# Shaping a nanobody against a transthyretin-like protein

The target is a transthyretin-like family protein from Panagrellus redivivus.

Target sequence: MHRVFLIVALASVIVSGRRVDVFERGFWAHVRANLWCKGVPLEAWAFLKTAEHPPRELVSAFTIGGLLDITANARHDFGMFEPPISPGFLVSIKADCGCGGEYFELPLVPDDYQFEDYSIEAMNHPYEYGVLLDLANCSARRNPHIN

Starting nanobody, numbered sequentially along the chain: QVQLVESGGGLVQAGDSLRLSCAASGRTDSIYRYAWFRQAPGKEREFVAAIRRSSDKTYYADSVRGRFTISKDNAKNTVNLRMNSLKSEDTAIYYCAARATVDDADVSYTYLKWYWGQGTQVTVSS

Here is the predicted structure of the unmutated complex.
């Protein structure tokens, strides 16, 4: 079902007069970060996920030397209601760094760093969360409190 | 968290132009994109146009491309839809929408949600 739907909408062009795209239709994002904890490079699992409820986990990477450099695609899963709309991209980091809890959450990737149907554009326009992002101030720890 | 109020709908003749306006209030800093959707009698709601809040990049449904123009004013938190060369098939309730981050106390993650206005009727007579 999903593949038939996507082939009609997202297939690459192979023959004149037909739209066929072997790459998934959707949005691409490329993100970079240099993660630290208390002045030391933070080596941890990082997850690039959608900003959906609940989120979809797209890719993961371990931050060797604190470095994160990942690219992901997030497809539109549903009809014409949202075909041109990105689900949004966020990074979560599985680490404590003295803040308690299980995950840090970095800010939403800006809309201008999300690219429809063009992974090469995403590769050439990474969103950088900062030259050095030390998580020890706990500002990236989302509080699960009841509010 | 975000409230949206449309205005400018009405009854017009085919070929006429009409301008819809939408005012956003509340947590407007959380808005990621503005959009217009429409729903004709007996049909599902369909996408019309969108504009990024952080830039001027726009998106249009094929059925309105070249005829409709979406624009925004971030200082006034308004978004507009100028509709030219109106056709009878453009008759619908037009909804202003904003995609924004949600402050949800029940979850530990950030997500995006659509906020909707109540809609404004556009009727195009032939």
């Amino acid at each position: 079902m999903h593949r038939v739907f996507l082939i009609v909408a997202l297939a690459s062009v192979i023959v004149s007069g037909r739209r066929v795209d072997v790459f998934e239709r959707g949005f691409w994002a490329h993100v970079r970060a240099n993660l630290w904890c208390k002045g030391v490079p933070l080596e941890a699992w990082a997850f690039l996920k959608t900003a959906e409820h609940p989120p979809r986990e797209l890719v993961s990477a371990f931050t060797i030397g604190g470095l994160l450099d990942i690219t992901a695609n997030a497809r539109h899963d549903f009809g014409m209601f949202e075909p041109p709309i990105s689900p949004g991209f966020l990074v979560s980091i599985k680490a404590d760094c003295g803040c308690g809890g299980e995950y840090f959450e970095l800010p939403l990737v800006p809309d201008d760093y999300q690219f429809e149907d063009y992974s090469i554009e995403a590769m050439n326009h990474p969103y950088e969360y900062g030259v050095l992002l030390d998580l020890a101030n706990c500002s990236a720890r989302r509080n699960p409190h009841i509010n | 968290q975000v409230q949206l109020v449309e205005s400018g709908g009405g009854l017009v003749q085919a070929g006429d132009s009409l301008r819809l306006s939408c005012a956003a209030s509340g947590r407007t800093d959380s808005i990621y994109r503005y959009a217009w959707f429409r729903q004709a009698p007996g049909k599902e709601r369909e996408f019309v146009a969108a504009i990024r809040r952080s830039s001027d990049k726009t998106y249009y449904a094929d059925s309105v491309r070249g005829r409709f123009t979406i624009s925004k004013d971030n200082a006034k938190n308004t978004v507009n839809l100028r509709m030219n060369s109106l056709k009878s098939e453009d008759t619908a309730i037009y909804y202003c929408a904003a995609r924004a981050t949600v402050d949800d106390a029940d979850v530990s993650y950030t997500y995006l949600k659509w906020y909707w206005g109540q809609g404004t009727q556009v009727t195009v007579s032939s």

All structures and binding effects described here come from computation, and none has been measured.

## CDR3 and the target surface around E105

Q: The binder's T110, in CDR3, rests against target L90. Its backbone hydrogen-bonds to target E105, and its side chain to E105 and R142. What does T110M do?

A: The calculation disfavors it, so the starting nanobody remains the reference, the best design so far. Methionine keeps the L90 contact and the backbone bond, but has no hydroxyl to make the side-chain bonds. Their loss probably explains the result.

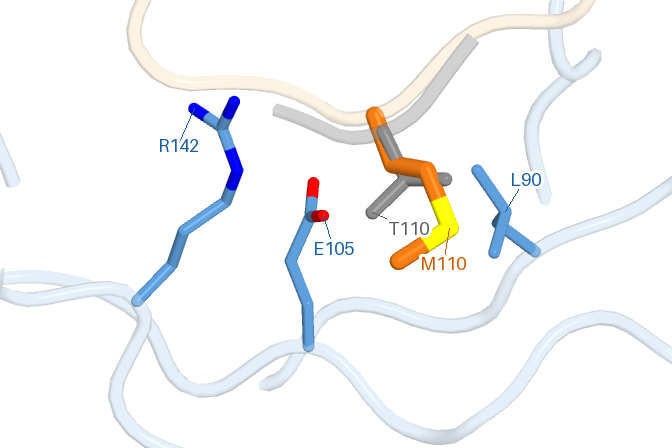
T110M beside target L90, E105 and R142, with the old side chain in gray, the new one in orange and the target's residues in blue. Dashes in these pictures mark polar contacts in a single prediction; the text goes by what most predictions agree on, which may be fewer bonds.

Q: How does T110L fare, placing leucine among the same target residues, L90, E105 and R142?

A: It is also disfavored. Leucine lies against L90 and R142, but even the backbone bond to E105 disappears. Together, these candidates suggest that extra hydrophobic bulk is a poor exchange for a small hydroxyl group between charged neighbors.

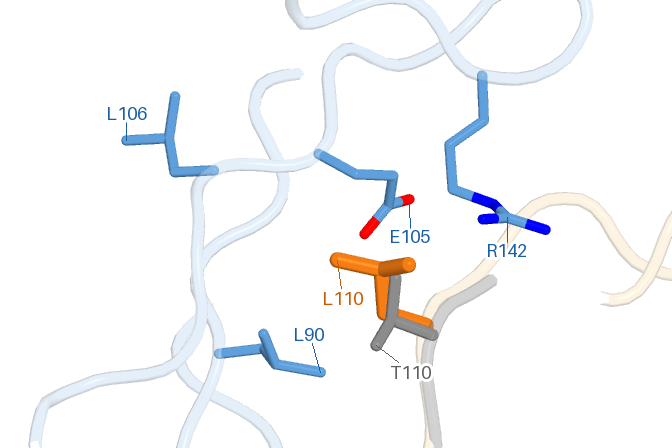
T110L with target L90, E105, L106 and R142.

Q: Earlier in CDR3, A105 only grazes target I146. What comes of A105V?

A: The calculation sees little difference, and alanine stays. Valine finds no lasting contact with the target, so its added carbons seem to have nothing to bury themselves against.

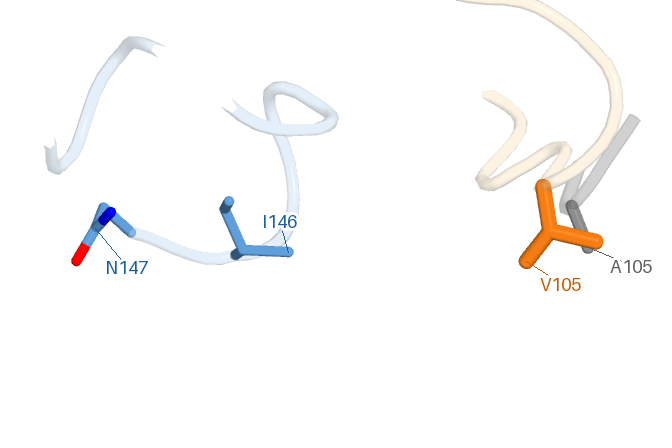
A105V near target I146 and N147.

Q: And A105L, which puts a longer side chain at that glancing contact with target I146?

A: This candidate is level with the reference and is not kept. Leucine just brushes target N143. Elsewhere, binder K57 gains a salt bridge to target E116, and binder Y59 touches and hydrogen-bonds to the same residue, yet these contacts bring no clear predicted benefit.

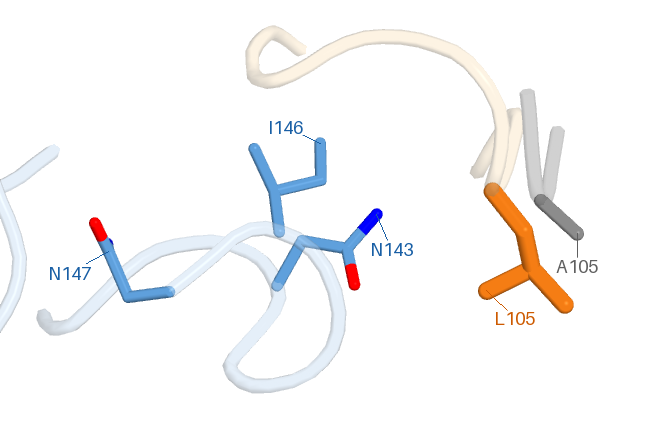
A105L near target N143, I146 and N147.

Q: Binder R99 leans on target I85 and bonds to the S86 backbone, while binder T110 engages target L90, E105 and R142. Binder Y111 lies against target E52 and H53, and binder L112 contacts target A51 and L108, pairing backbones with A51. What happens with R99N+T110N+Y111I+L112Q?

A: It is strongly disfavored by the calculation, which can no longer place the nanobody reliably on the target. Removing an aromatic ring, a hydrophobic leucine and a long arginine while also altering T110 plausibly dismantles the CDR3 binding surface. No single substitution can be blamed.

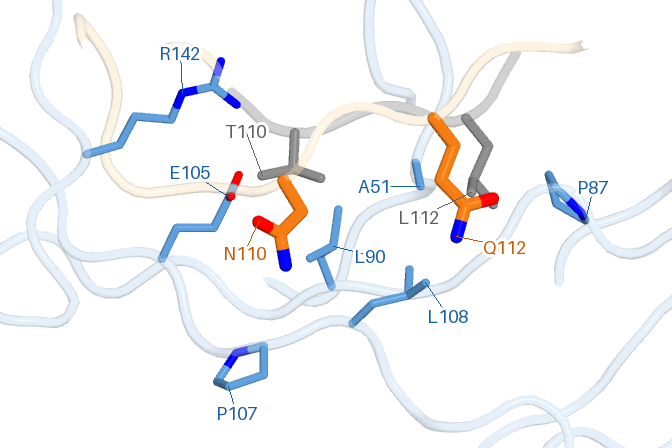
T110N and L112Q, with the candidate laid onto the reference's pose, among target residues including A51, L90, E105, L108 and R142.

## CDR1 and CDR3 around target L108, H53 and D111

Q: In the binder's CDR1, Y32 sits against target L108 and D111. How does Y32I compare?

A: The calculation favors it, and Y32I becomes part of the reference. Isoleucine keeps the L108 contact and gives up the one with D111. A compact aliphatic side chain may suit the target's leucine without crowding the nearby aspartate, which prefers water or polar partners.

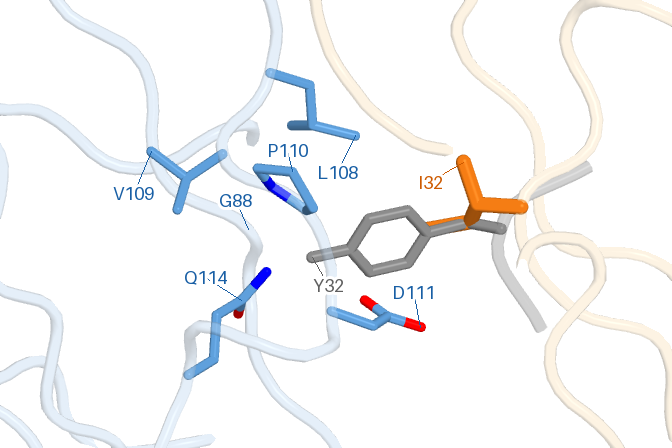
Y32I with target residues including L108, P110 and D111.

Q: Binder Y109 lies along target H53, P54 and P55 and hydrogen-bonds to H53, while its backbone bonds to target R142. What is the effect of Y109Q?

A: Against the updated reference, it is disfavored. Glutamine keeps P55 and the R142 bond, touches target L90 and bonds to the backbone of target T50. It loses H53 and P54, although binder V107 now meets H53. A flexible amide probably cannot replace the broad face that an aromatic ring offers to histidine and proline.

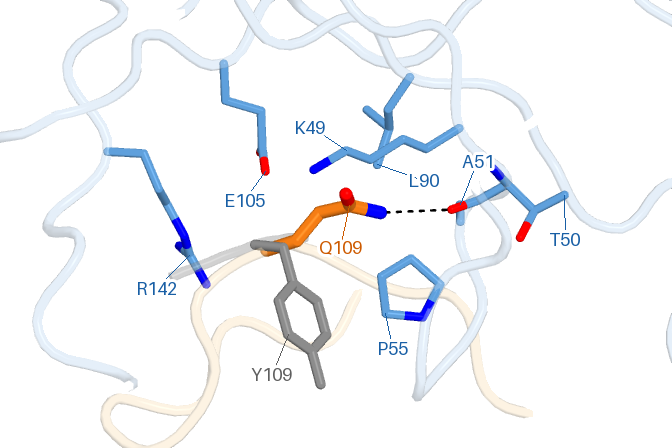
Y109Q with target residues including T50, P55, L90 and R142.

Q: Binder T101, in CDR3, makes only faint contact with target L108. What follows from T101V, which swaps its hydroxyl for a methyl?

A: The swap is disfavored by the calculation. Valine's contact with L108 is just as faint, and the changes appear elsewhere: binder F37 leaves target F81, and binder R33 replaces R99 against target I85. The hydroxyl may help set the loop's shape, but the local contacts do not explain the outcome.

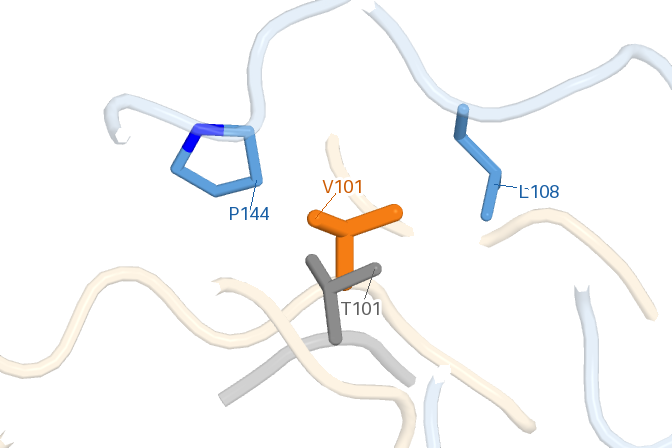
T101V near target L108 and P144.

Q: Binder L112 pairs its backbone with target A51 and sets its side chain against A51 and L108. Where does L112V land?

A: The calculation disfavors this candidate. Valine preserves the backbone bond and the packing at A51, but loses L108. Being a carbon shorter, it apparently cannot span this hydrophobic patch as leucine does.

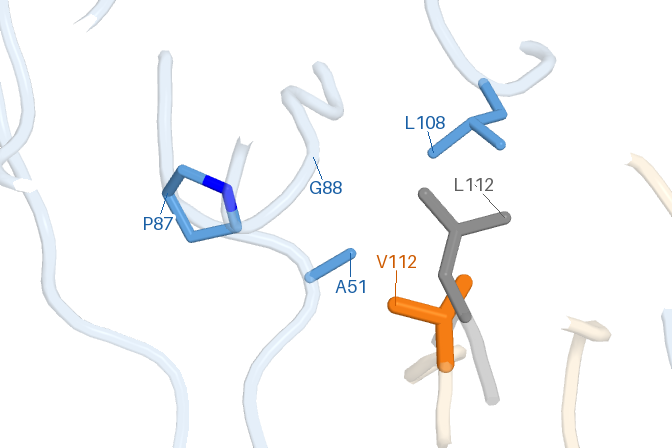
L112V with target A51, P87, G88 and L108.

Q: Back in CDR1, R33 forms a salt bridge with target D111. What does R33H change?

A: It is favored, and joins Y32I in the reference. Histidine hydrogen-bonds to D111 and also settles against target I85. Binder F47 and Y59 gain contact with target P84, and binder R99 with target P87, while binder F37 loses target F81. A compact polar ring seems able to serve both the aspartate and its hydrophobic neighbor, though the wider rearrangement may contribute too.

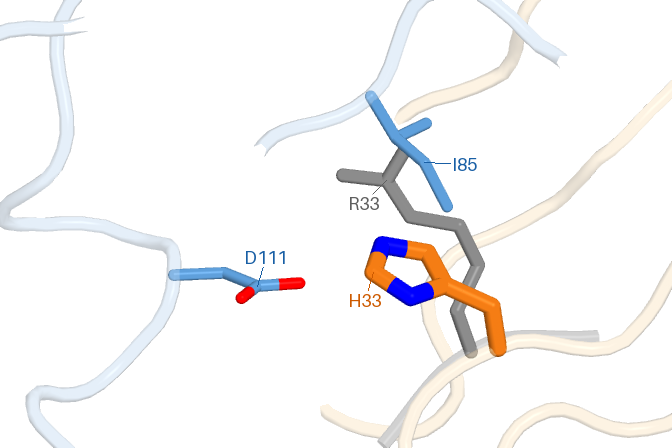
R33H with target I85 and D111.

## The middle of CDR3 and the CDR2 face

Q: In this reference, binder A105 has no persistent target partner. How is A105P received?

A: The calculation is indifferent, and the reference stands. Proline makes no stable contact either. The loop appears to tolerate its restricted backbone without profiting from it.

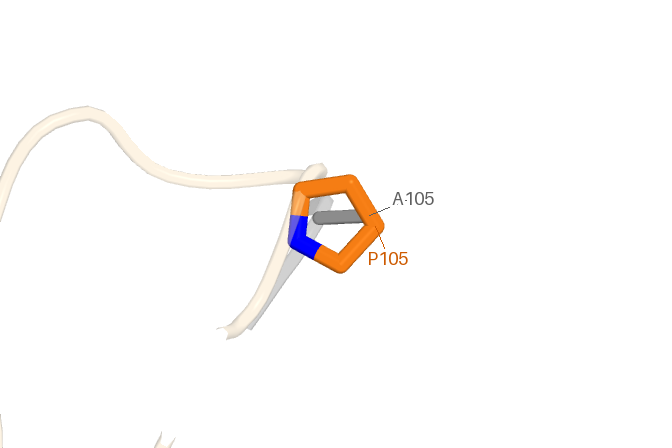
A105P, with no target residue close enough to be drawn.

Q: Binder D103 makes a salt bridge with target R142. What happens when D103V removes the charge?

A: The result is essentially unchanged, so this candidate is not adopted. The bridge disappears and valine finds no regular partner. That charge pair probably contributes little overall, as is common where water competes for both charges.

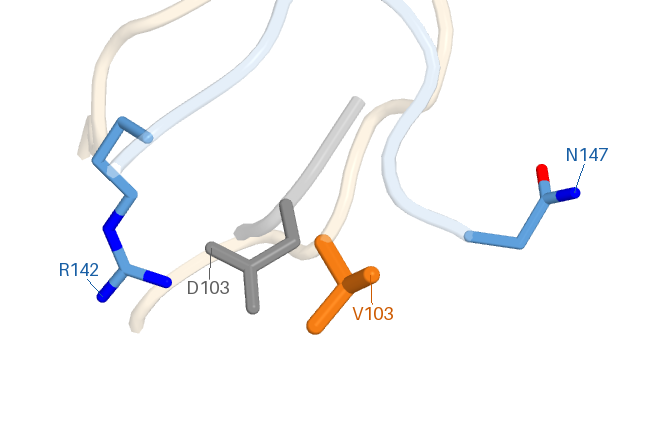
D103V near target R142 and N147.

Q: Binder Y109 still covers target H53, P54 and P55, with its hydrogen bond to H53. What about Y109N?

A: Asparagine is disfavored by the calculation. It loses those interactions and only skims target K49, E105 and R142. The short amide likely lacks both the reach and the flat surface to engage that target loop.

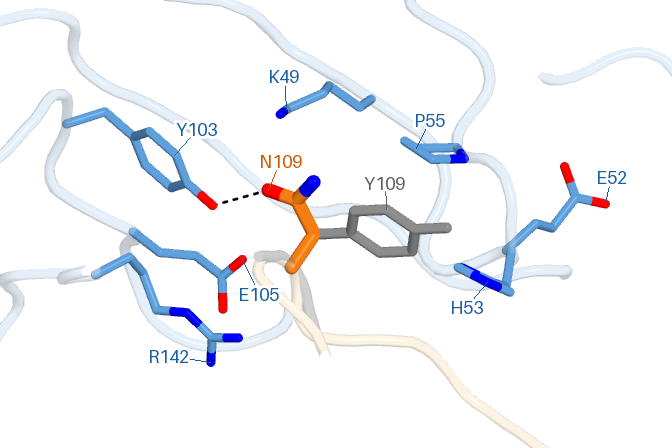
Y109N with target residues including K49, H53, P55, E105 and R142.

Q: Y109M replaces the same ring on target H53, P54 and P55 with a flexible hydrophobic chain. How does it do?

A: The calculation disfavors it heavily. Methionine leaves the loop for target K49, and neighboring binder T110 loses its hydrogen bond to target R142. Alongside the glutamine and asparagine results, this suggests that neither polarity nor hydrophobicity alone is enough: the site seems to suit tyrosine's combination of ring and hydroxyl.

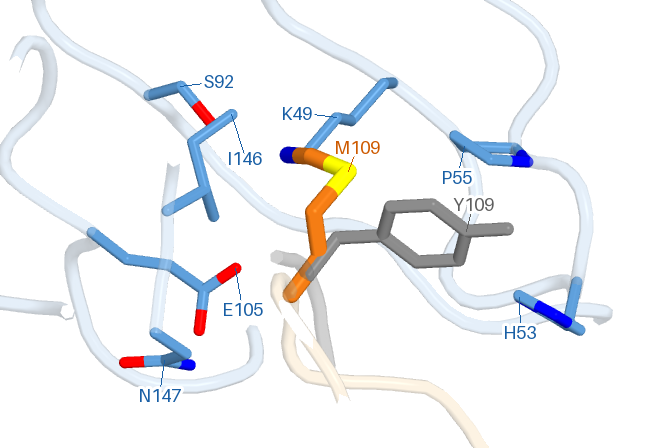
Y109M with target residues including K49, H53, P55 and E105.

Q: Binder A50 in CDR2 and K113 in CDR3 have no consistent target contacts, binder D103 pairs with target R142, and binder S108 lightly meets target N143. What is the verdict on A50L+D103V+S108G+K113E?

A: The combination is favored by the calculation and becomes the reference. L50 now reaches target P83 and I85, G108 grazes target R142, and V103 and E113 have no settled partners. Binder H33 adds packing against target D111, and binder V107 against target H53, while the P84 and P87 contacts that arrived with R33H are lost.

Leucine filling space beside a hydrophobic patch is a plausible explanation, and D103V alone made little difference. However, glycine's flexibility or the charge reversal at position 113 could also matter, so the credit belongs to the set.

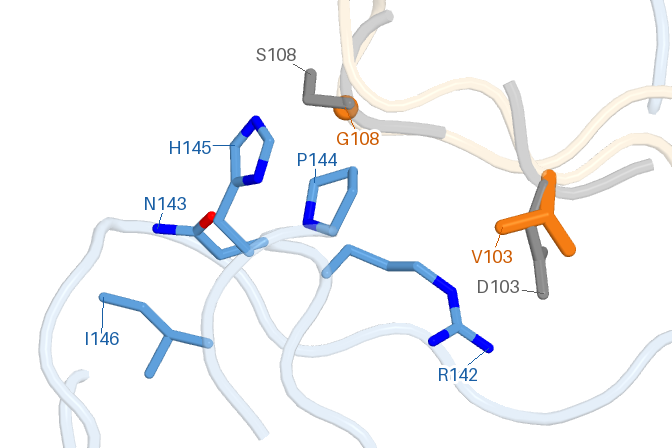
S108G and D103V beside target R142, N143, P144, H145 and I146.

Q: Binder D104 holds no lasting contact with the target. What does lengthening it through D104E do?

A: It is neither favored nor disfavored, and aspartate stays. Glutamate carries the same charge and likewise finds no partner, which probably leaves the interface much as it was.

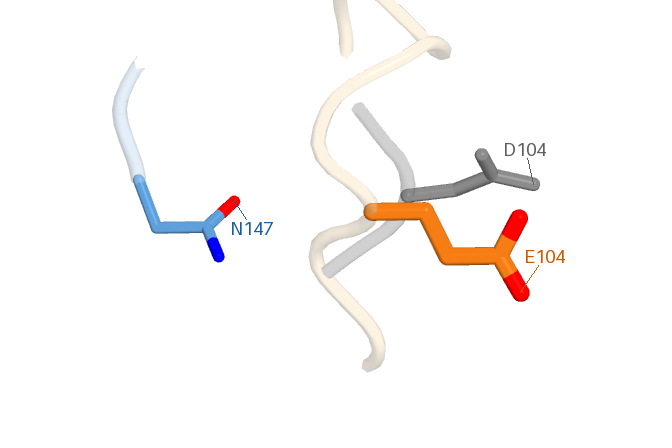
D104E near target N147.

## The interface as a whole

The best design overall carries Y32I+R33H+A50L+D103V+S108G+K113E. The calculation strongly favors it over the starting nanobody and models its interface with confidence.

Final sequence: QVQLVESGGGLVQAGDSLRLSCAASGRTDSIIHYAWFRQAPGKEREFVALIRRSSDKTYYADSVRGRFTISKDNAKNTVNLRMNSLKSEDTAIYYCAARATVVDADVGYTYLEWYWGQGTQVTVSS

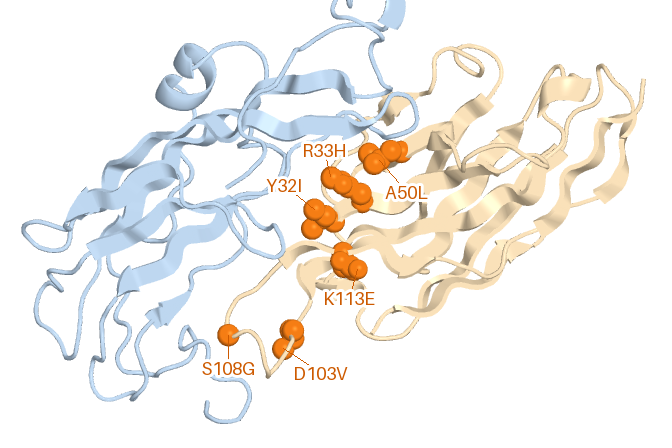
The final complex, with the target in pale blue, the binder in pale orange and side chains that differ from the start as orange spheres.

The predictions favor a binder that preserves the core of CDR3. That means tyrosine at 109 against target H53, P54 and P55, a small hydroxyl-bearing threonine at 110 for target L90 and E105, and leucine at 112 to span target A51 and L108. Binder Y111 on target E52 and H53, and binder R99 on target I85 and S86, also persist, although neither is tested alone.

In CDR1, they favor compact side chains: an aliphatic I32 for target L108, and a polar ring at H33 for target I85 and D111. In CDR2, R52 supplies positive charge for target D111 and D112, while hydrophobic L50, favored as part of a set, covers target P83 and I85. The binder's framework residues F37, E46 and F47 extend the interface across target F81 to P83.

For predicted affinity, the changes to avoid are trading the binder's Y109 for an amide or methionine, putting a larger hydrophobic residue at 110, shortening L112, replacing T101 with valine, or rewriting the CDR3 core at once. Binder positions 103 to 105 tolerate the single substitutions tried, but offer no clear gain from them.